Side-chain changes in a nanobody against an Aurantimonas ArsR family regulator

The target is an ArsR family transcriptional regulator from Aurantimonas, or possibly one domain of it. The site spans a helical stretch, neighboring strands and their connecting loops.

Target sequence: MSDNPDLRNLGLTPTRIFLMHRLNEGPEEDCVGLEMNEMTGRELHTADYLTGAKLAEVVPGWRMTFWYRLTPRGREMMQVLSALGL

Starting nanobody (VHH): QVQLQESGGGLVQAGGSLRLSCAASGRISIIIIMGWYRQAPGKEREFVATINLSGVTLYADSVKGRFTISRDNAKNTVYLQMNSLKPEDTAVYYCAAIAMLEGDDMDTPDFKPYWGQGTQVTVSS

Backbone model:
């Protein structure tokens, strides 16, 4: 599952793929993502990687809140992952 | 347990430049986000810019193209280069950080926001 060399070359480890799925949960109406306080320290560190890879983005919210959501590139990657059974 | 110390504020003519610095100290395990907010008299504190550990930056629309945020992770310091300053940029500028302390549990959502005391920036017309 997570040992695909092409995915590793893209930097998509099992942990990073799992978080992309978490960010993709729920209805697509608003593409809400996750608020920082909904993530553990490990998840937030992983989310930081995804922002650098342009698969996720940080949206500042009200009073020093931050939301992490998939970018359009990230959503396209979710389609690739789904086709691979990931 | 995190202390944020701003510097670099002052009085400058419109069109001028200032560079703000903010150094974080304490028993810090990791700082995920550092950034700047500002508050003008009679207004709510507003977002200016942030930079995360990977170097990804965000800017308020009102400062894009004029302000540049950068970060020195070895010094736990964030900088705000402010160019083409306008009277509307007059405010107290607050350093902010989202950090986890030494000994905090990485498997819980235990990040907390920290704020500096603020530094006054005044842009005269």
């Amino acid at each position: 599952m997570s040992d695909n060399p092409d995915l590793r070359n893209l930097g998509l480890t099992p942990t990073r793929i799992f978080l992309m799925h978490r960010l993709n949960e729920g209805p697509e109406e608003d593409c809400v993502g996750l608020e920082m306080n909904e993530m553990t320290g490990r998840e937030l560190h992983t989310a930081d990687y995804l922002t650098g890879a342009k698969l996720a983005e940080v949206v500042p919210g009200w009073r020093m809140t931050f939301w992490y959501r998939l970018t359009p590139r990230g959503r396209e990657m979710m389609q690739v992952l789904s086709a691979l059974g990931l | 347990q995190v202390q944020l110390q701003e510097s670099g504020g002052g009085l400058v003519q419109a069109g001028g430049s200032l560079r703000l610095s903010c150094a974080a100290s304490g028993r810090i395990s990791i700082i995920i986000i550092m950034g700047w907010y500002r508050q003008a008299p009679g207004k709510e504190r507003e977002f200016v810019a942030t930079i995360n550990l990977s170097g990804v930056t965000l800017y308020a629309d009102s400062v894009k193209g004029r302000f540049t945020i950068s970060r020195d992770n070895a010094k736990n310091t964030v900088y705000l280069q402010m160019n083409s300053l306008k009277p509307e940029d007059t405010a107290v500028y607050y350093c902010a950080a989202i950090a986890m302390l030494e000994g905090d549990d990485m498997d819980t959502p235990d990040f907390k926001p920290y704020w500096g005391q603020g530094t006054q920036v005044t842009v005269s017309s």

The nanobody's CDR2 sits by target D48 and T51, while CDR3 runs along target G41 and R42. CDR1, CDR2, CDR3 and the framework share a hydrophobic surface formed by target M36, L44, V58, P60, M64 and F66. Numbering is sequential along each chain and follows no antibody scheme.

All structures and effects on binding here are computed, and none has been tested experimentally. Each variant is made from the best design so far, called the parent, and compared with it.

1. V to T at position 56 changes a CDR2 valine that rests against target T51. Predicted binding verdict: worsened. The model gives no reliable pose to inspect. Threonine is about the size of valine but swaps a methyl for a hydroxyl, so the loss of nonpolar contact is a plausible cause.

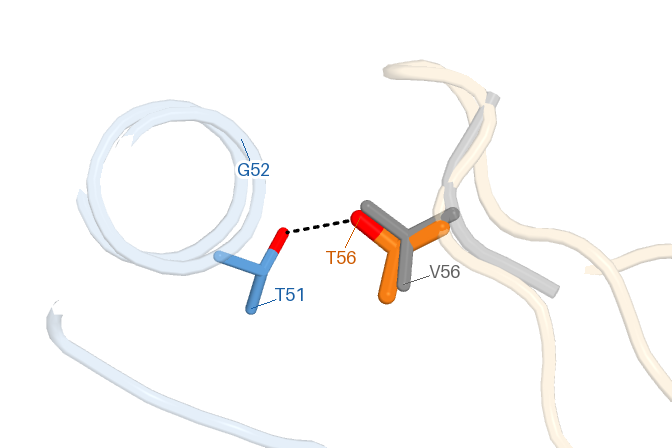
V to T at position 56, with the old side chain gray, the new one orange, and target T51 and G52 blue. In every panel, a dashed line is a polar contact in that particular model; the text counts only contacts that most of the models share.

2. D to Q at position 107 replaces a CDR3 aspartate that lies against target R42 and forms a salt bridge with it. One would expect this variant to bind more weakly than the parent. Its placement is uncertain, but a neutral amide cannot form a salt bridge, which suggests that the charge matters.

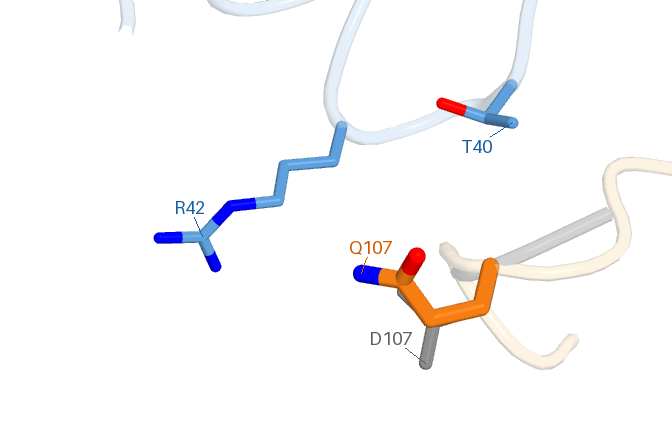
D to Q at position 107, near target T40 and R42.

3. A to D at position 96 comes with P to W at position 109, both in CDR3. The alanine contacts target M64 and the proline target N37. If both changes are made, binding is predicted to be poorer. No dependable pose emerges. Burying a carboxylate against methionine could be costly, as could fitting in a tryptophan, and this variant cannot separate the two.

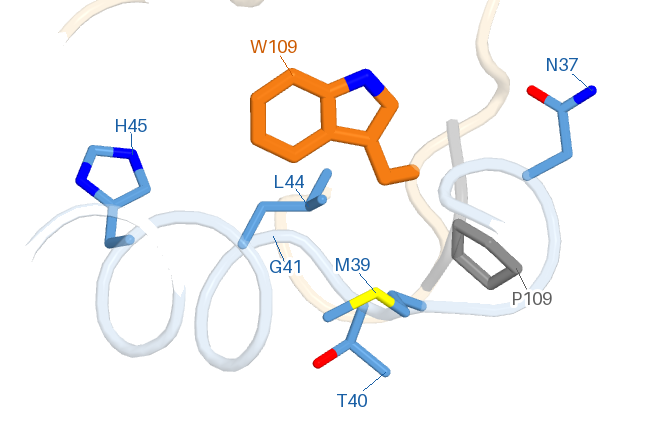
P to W at position 109, with target N37, M39, T40 and G41.

4. M to D at position 100 is paired with F to V at position 111. In the parent's CDR3, the methionine only grazes target G41, while the phenylalanine lies on target G41 and L44. Computed verdict on binding: worsened. The new contacts cannot be assigned with confidence. Valine may leave a gap where the ring sits, though the added charge could also contribute.

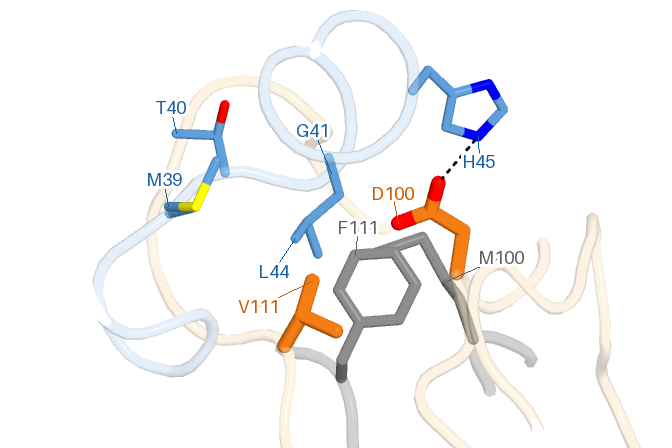
F to V at position 111 and M to D at position 100, around target T40, G41 and L44.

5. L to N at position 53 alters a CDR2 residue that hydrogen bonds to target D48 through its backbone. The variant would be expected to bind about as tightly as the parent, which is retained. The asparagine makes only marginal contact with D48, and binder F111 shifts from target G41 toward M36 and N37. The leucine side chain seems to contribute little.

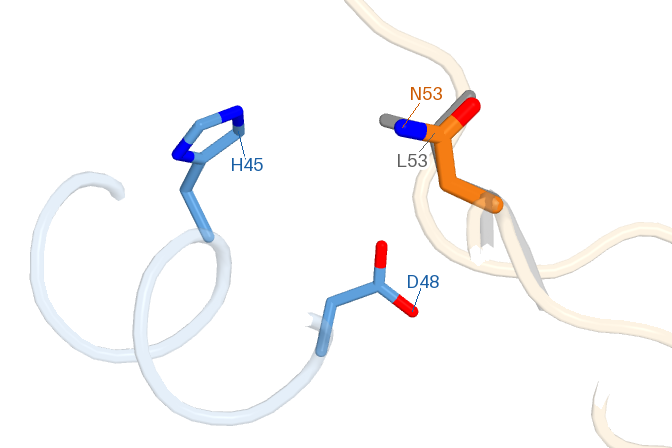
L to N at position 53, beside target H45 and D48.

6. I to V at position 98 accompanies M to E at position 106, both in CDR3. The isoleucine touches target M36, M64 and F66, and the methionine lies along target G41 and R42, pairing with them backbone to backbone. With these changes, modeled binding is poorer. There is no trustworthy pose. Each change removes hydrophobic surface, so either might be responsible.

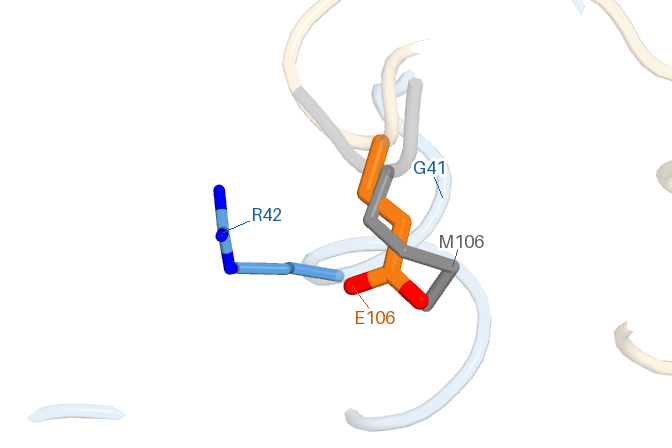
M to E at position 106, beside target G41 and R42.

7. P to K at position 109 replaces the CDR3 proline that contacts target N37. Predicted binding verdict: improved, and this variant becomes the parent. The lysine lies along target E38, M39 and T40, although it also approaches the like charge of target R22. Its long, flexible chain probably follows this surface better than proline can, and the acidic E38 may suit its charge.

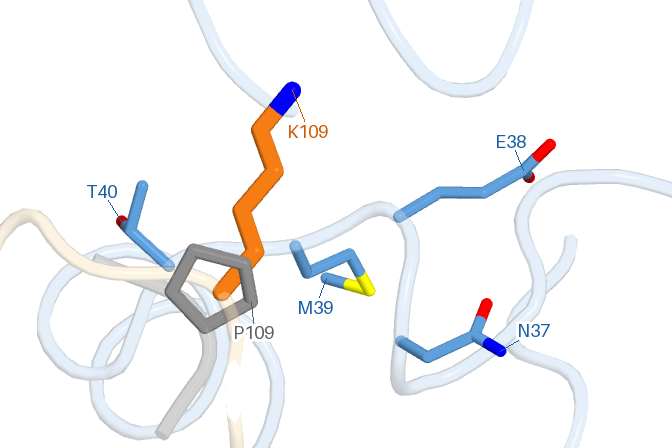
P to K at position 109, with target N37, E38, M39 and T40.

8. S to N at position 54 changes a CDR2 serine that hydrogen bonds to the side chain and backbone of target D48. One would expect weaker binding than the parent's. Asparagine keeps only the link to the D48 backbone, and binder L53 loses its own backbone bond to D48. The larger amide may keep this turn from settling against the helix.

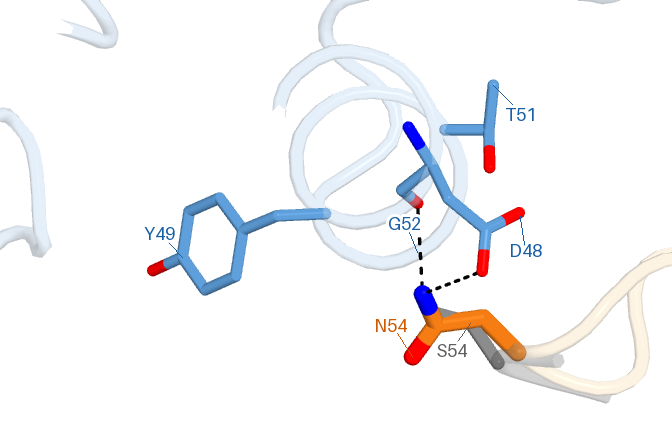
S to N at position 54, near target D48, Y49 and T51.

9. I to F at position 32 replaces a CDR1 isoleucine that touches target H45 in the current parent. If this change is made, binding is predicted to be better, so it is carried forward. The ring spans target G41, L44 and H45. Its broader cover of the helix apparently outweighs the hydrogen bonds to target D48 that binder L53 and S54 give up.

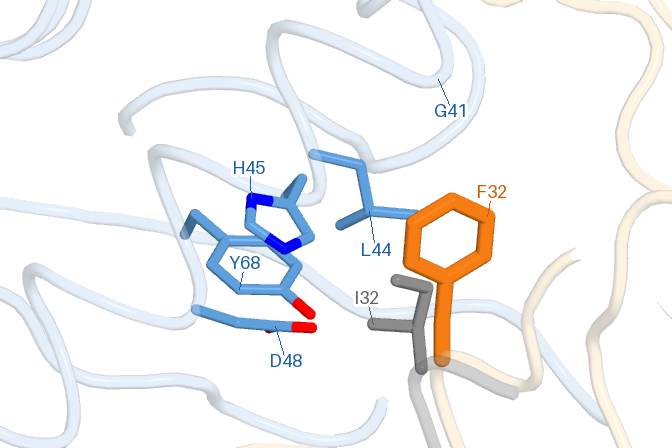
I to F at position 32, with target G41, L44 and H45.

10. M to S at position 106 shortens the CDR3 residue that lies on target G41 and R42 and pairs with their backbone. Modeled binding verdict: worsened. Serine preserves the pairing, still touches R42 and even adds a hydrogen bond to it, but no longer packs against G41. Binder K109 also loses contact with target E38. Methionine's nonpolar length seems to be worth more than the added polar bond.

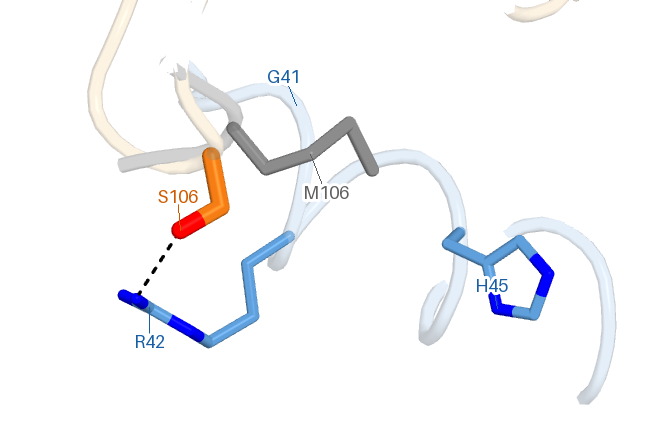
M to S at position 106, near target G41, R42 and H45.

11. V to I at position 56 adds a carbon to the CDR2 side chain resting on target T51. This variant would be expected to bind more weakly than the parent. Isoleucine still touches T51, nearby hydrogen bonds to target D48 return, and binder Y37 loses its bond to the backbone of target M64. These contacts do not clearly explain the result, though together with the threonine variant it suggests a close fit for valine.

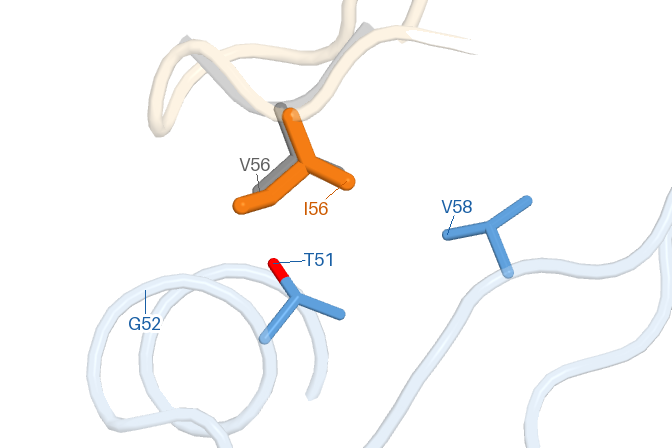
V to I at position 56, with target T51, G52 and V58.

12. N to Y at position 52 replaces a CDR2 asparagine that sits against target D48 and hydrogen bonds to it and to T51. With tyrosine here, binding is predicted to be far poorer. The model cannot place the nanobody with confidence. A likely reason is that the ring is too large for the space between CDR2 and the target helix.

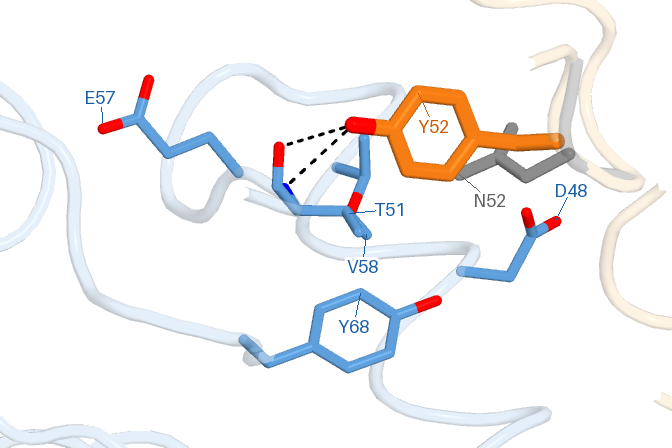
N to Y at position 52, among target D48, T51, V58 and Y68.

13. L to K at position 53 puts a charge where the CDR2 leucine only brushes target H45 and D48. Predicted binding verdict: steady, and the parent stays. Lysine touches the same residues just as lightly and forms no salt bridge with D48. A nearby opposite charge apparently offers little when the side chain does not engage it.

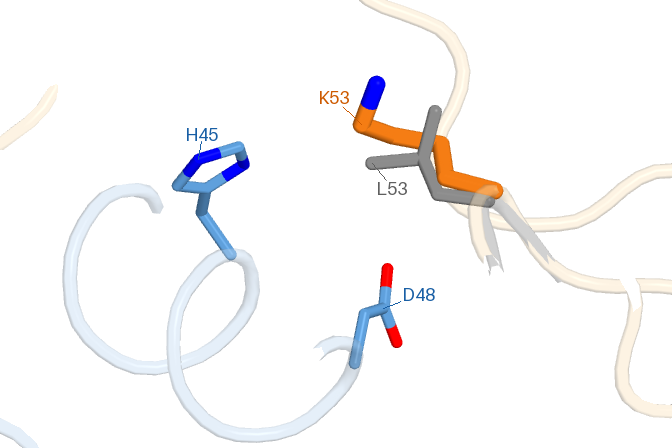
L to K at position 53, beside target H45 and D48.

14. L to V at position 53 comes with F to Q at position 111. The leucine skims target H45 and D48, while the CDR3 phenylalanine sits against target M36, G41 and L44. One would expect the pair to weaken binding. Valine gains contact with D48, but glutamine hardly reaches target M39, T40, G41 and L44. Since position 53 tolerates other residues, the missing ring is the likelier cause, although it is not tested alone.

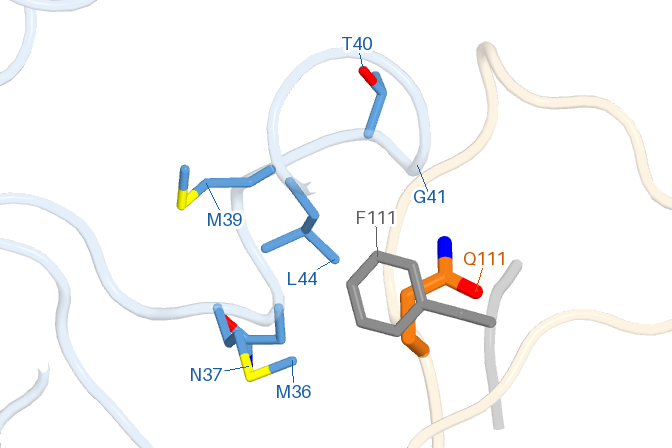
F to Q at position 111, with target M36, M39, G41 and L44.

15. I to L at position 33 reshapes a CDR1 side chain that contacts target M36 and F66. If this change is made, computed binding is comparable, and the parent is kept. Leucine holds those contacts and adds target V58, while hydrogen bonds elsewhere are both gained and lost. This hydrophobic patch seems to accept either branching pattern.

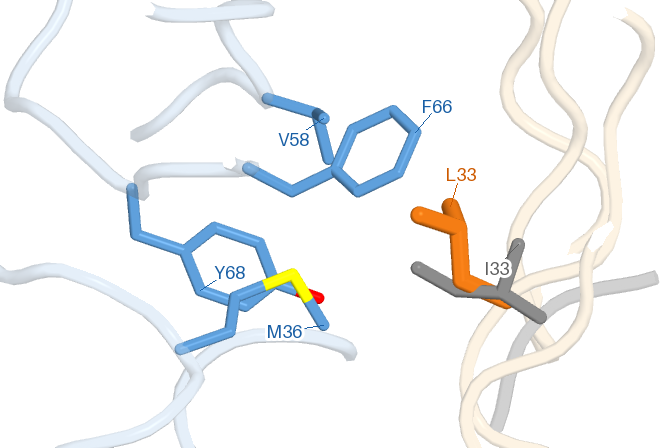
I to L at position 33, among target M36, V58 and F66.

16. I to H at position 30 joins I to F at position 33 in CDR1. The first isoleucine scarcely meets target H45, and the second rests on target M36 and F66. Modeled binding verdict: steady, so neither change is kept. Histidine stays peripheral, while phenylalanine also reaches target V58 and Y68. Unless the changes offset each other, isoleucine already supplies most of what this patch rewards.

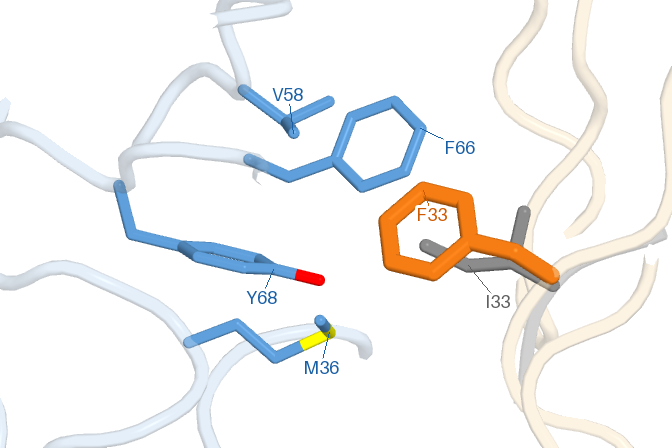
I to F at position 33, with target M36, V58, F66 and Y68.

17. S to D at position 54 replaces the CDR2 serine, which in this parent hydrogen bonds to the backbone of target D48. One would expect much weaker binding. Aspartate loses that bond and makes only glancing contact with target D48 and Y49. Extra size may hurt, as with asparagine, and repulsion from the D48 carboxylate would explain the larger penalty.

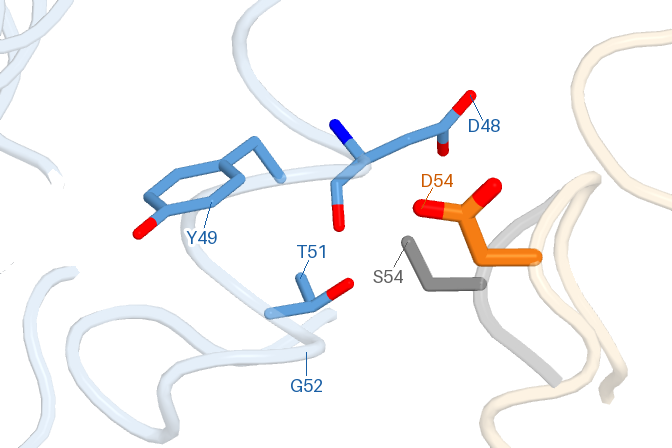
S to D at position 54, near target D48, Y49 and T51.

18. N to V at position 52 is combined with P to A at position 113. The CDR2 asparagine hydrogen bonds to target D48 and T51, and the CDR3 proline is only just in contact with target M64. If both changes are made, binding is predicted to be better, and this becomes the parent. Valine lightly touches target D48, T51, V58 and Y68, and alanine remains marginal at M64. The backbones of binder L53 and S54 regain hydrogen bonds to D48. A compact valine may let CDR2 seat better, or removing proline may relax CDR3, but neither change can be credited alone.

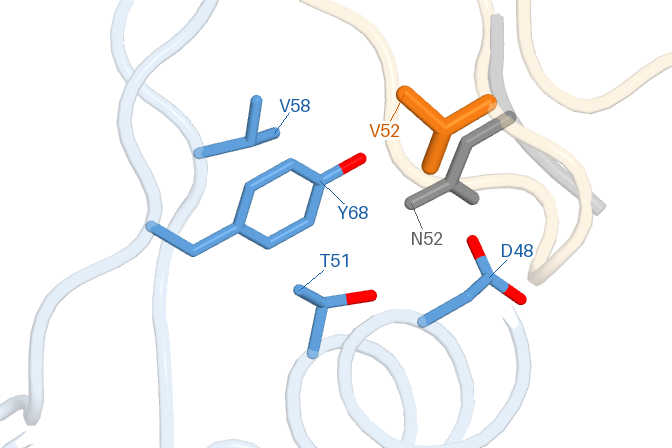
N to V at position 52, among target D48, T51, V58 and Y68.

19. T to Q at position 108 comes with K to R at position 109 in CDR3. The threonine pairs backbone to backbone with target G41, and the lysine lies along target E38, M39 and T40. Predicted binding verdict: steady, leaving the parent in place. Glutamine keeps the backbone bond, while arginine contacts target N37, E38 and M39 and hydrogen bonds to the N37 backbone. Presumably little changes because the main-chain pairing and a long basic side chain both survive.

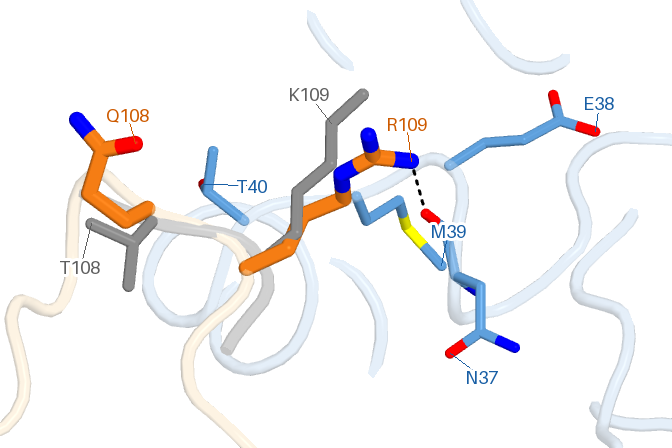
K to R at position 109 and T to Q at position 108, with target N37, E38, M39 and T40.

The best design overall is variant 18, which carries I to F at position 32, N to V at position 52, P to K at position 109 and P to A at position 113. It is predicted to bind far better than the start, with moderate confidence in the modeled interface.

Final nanobody: QVQLQESGGGLVQAGGSLRLSCAASGRISIIFIMGWYRQAPGKEREFVATIVLSGVTLYADSVKGRFTISRDNAKNTVYLQMNSLKPEDTAVYYCAAIAMLEGDDMDTKDFKAYWGQGTQVTVSS

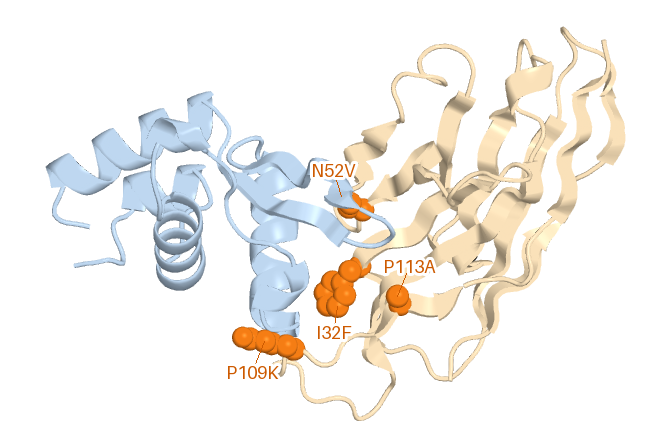
The final complex, with the target pale blue, the binder pale orange and side chains that differ from the start as orange spheres.

For this target, the predictions favor broad hydrophobic cover. Aromatic rings at binder positions 32 and 111 lie over target G41 and L44. Binder I33 and I98 meet target M36 and F66, with leucine also acceptable at 33. Binder Y37, A96 and W115 surround target M64, and binder F47 and L58 cover target P60.

Along target E38 to R42, they favor a CDR3 that pairs through its backbone at 106 and 108, with methionine at 106, an acid at 107 and a long basic side chain at 109. Near target D48 and T51, they favor compact CDR2 residues: valine at 52 (seen only together with alanine at 113), serine at 54 and valine at 56. Position 53 is tolerant.

The changes the predictions most strongly disfavor are a bulky ring at 52 and an acid at 54. They also argue against neutralizing 107, shortening 106, enlarging 54, and making 56 larger or more polar. Removing the ring at 111, trimming 98 and charging 96 also look risky, though that evidence comes only from paired changes.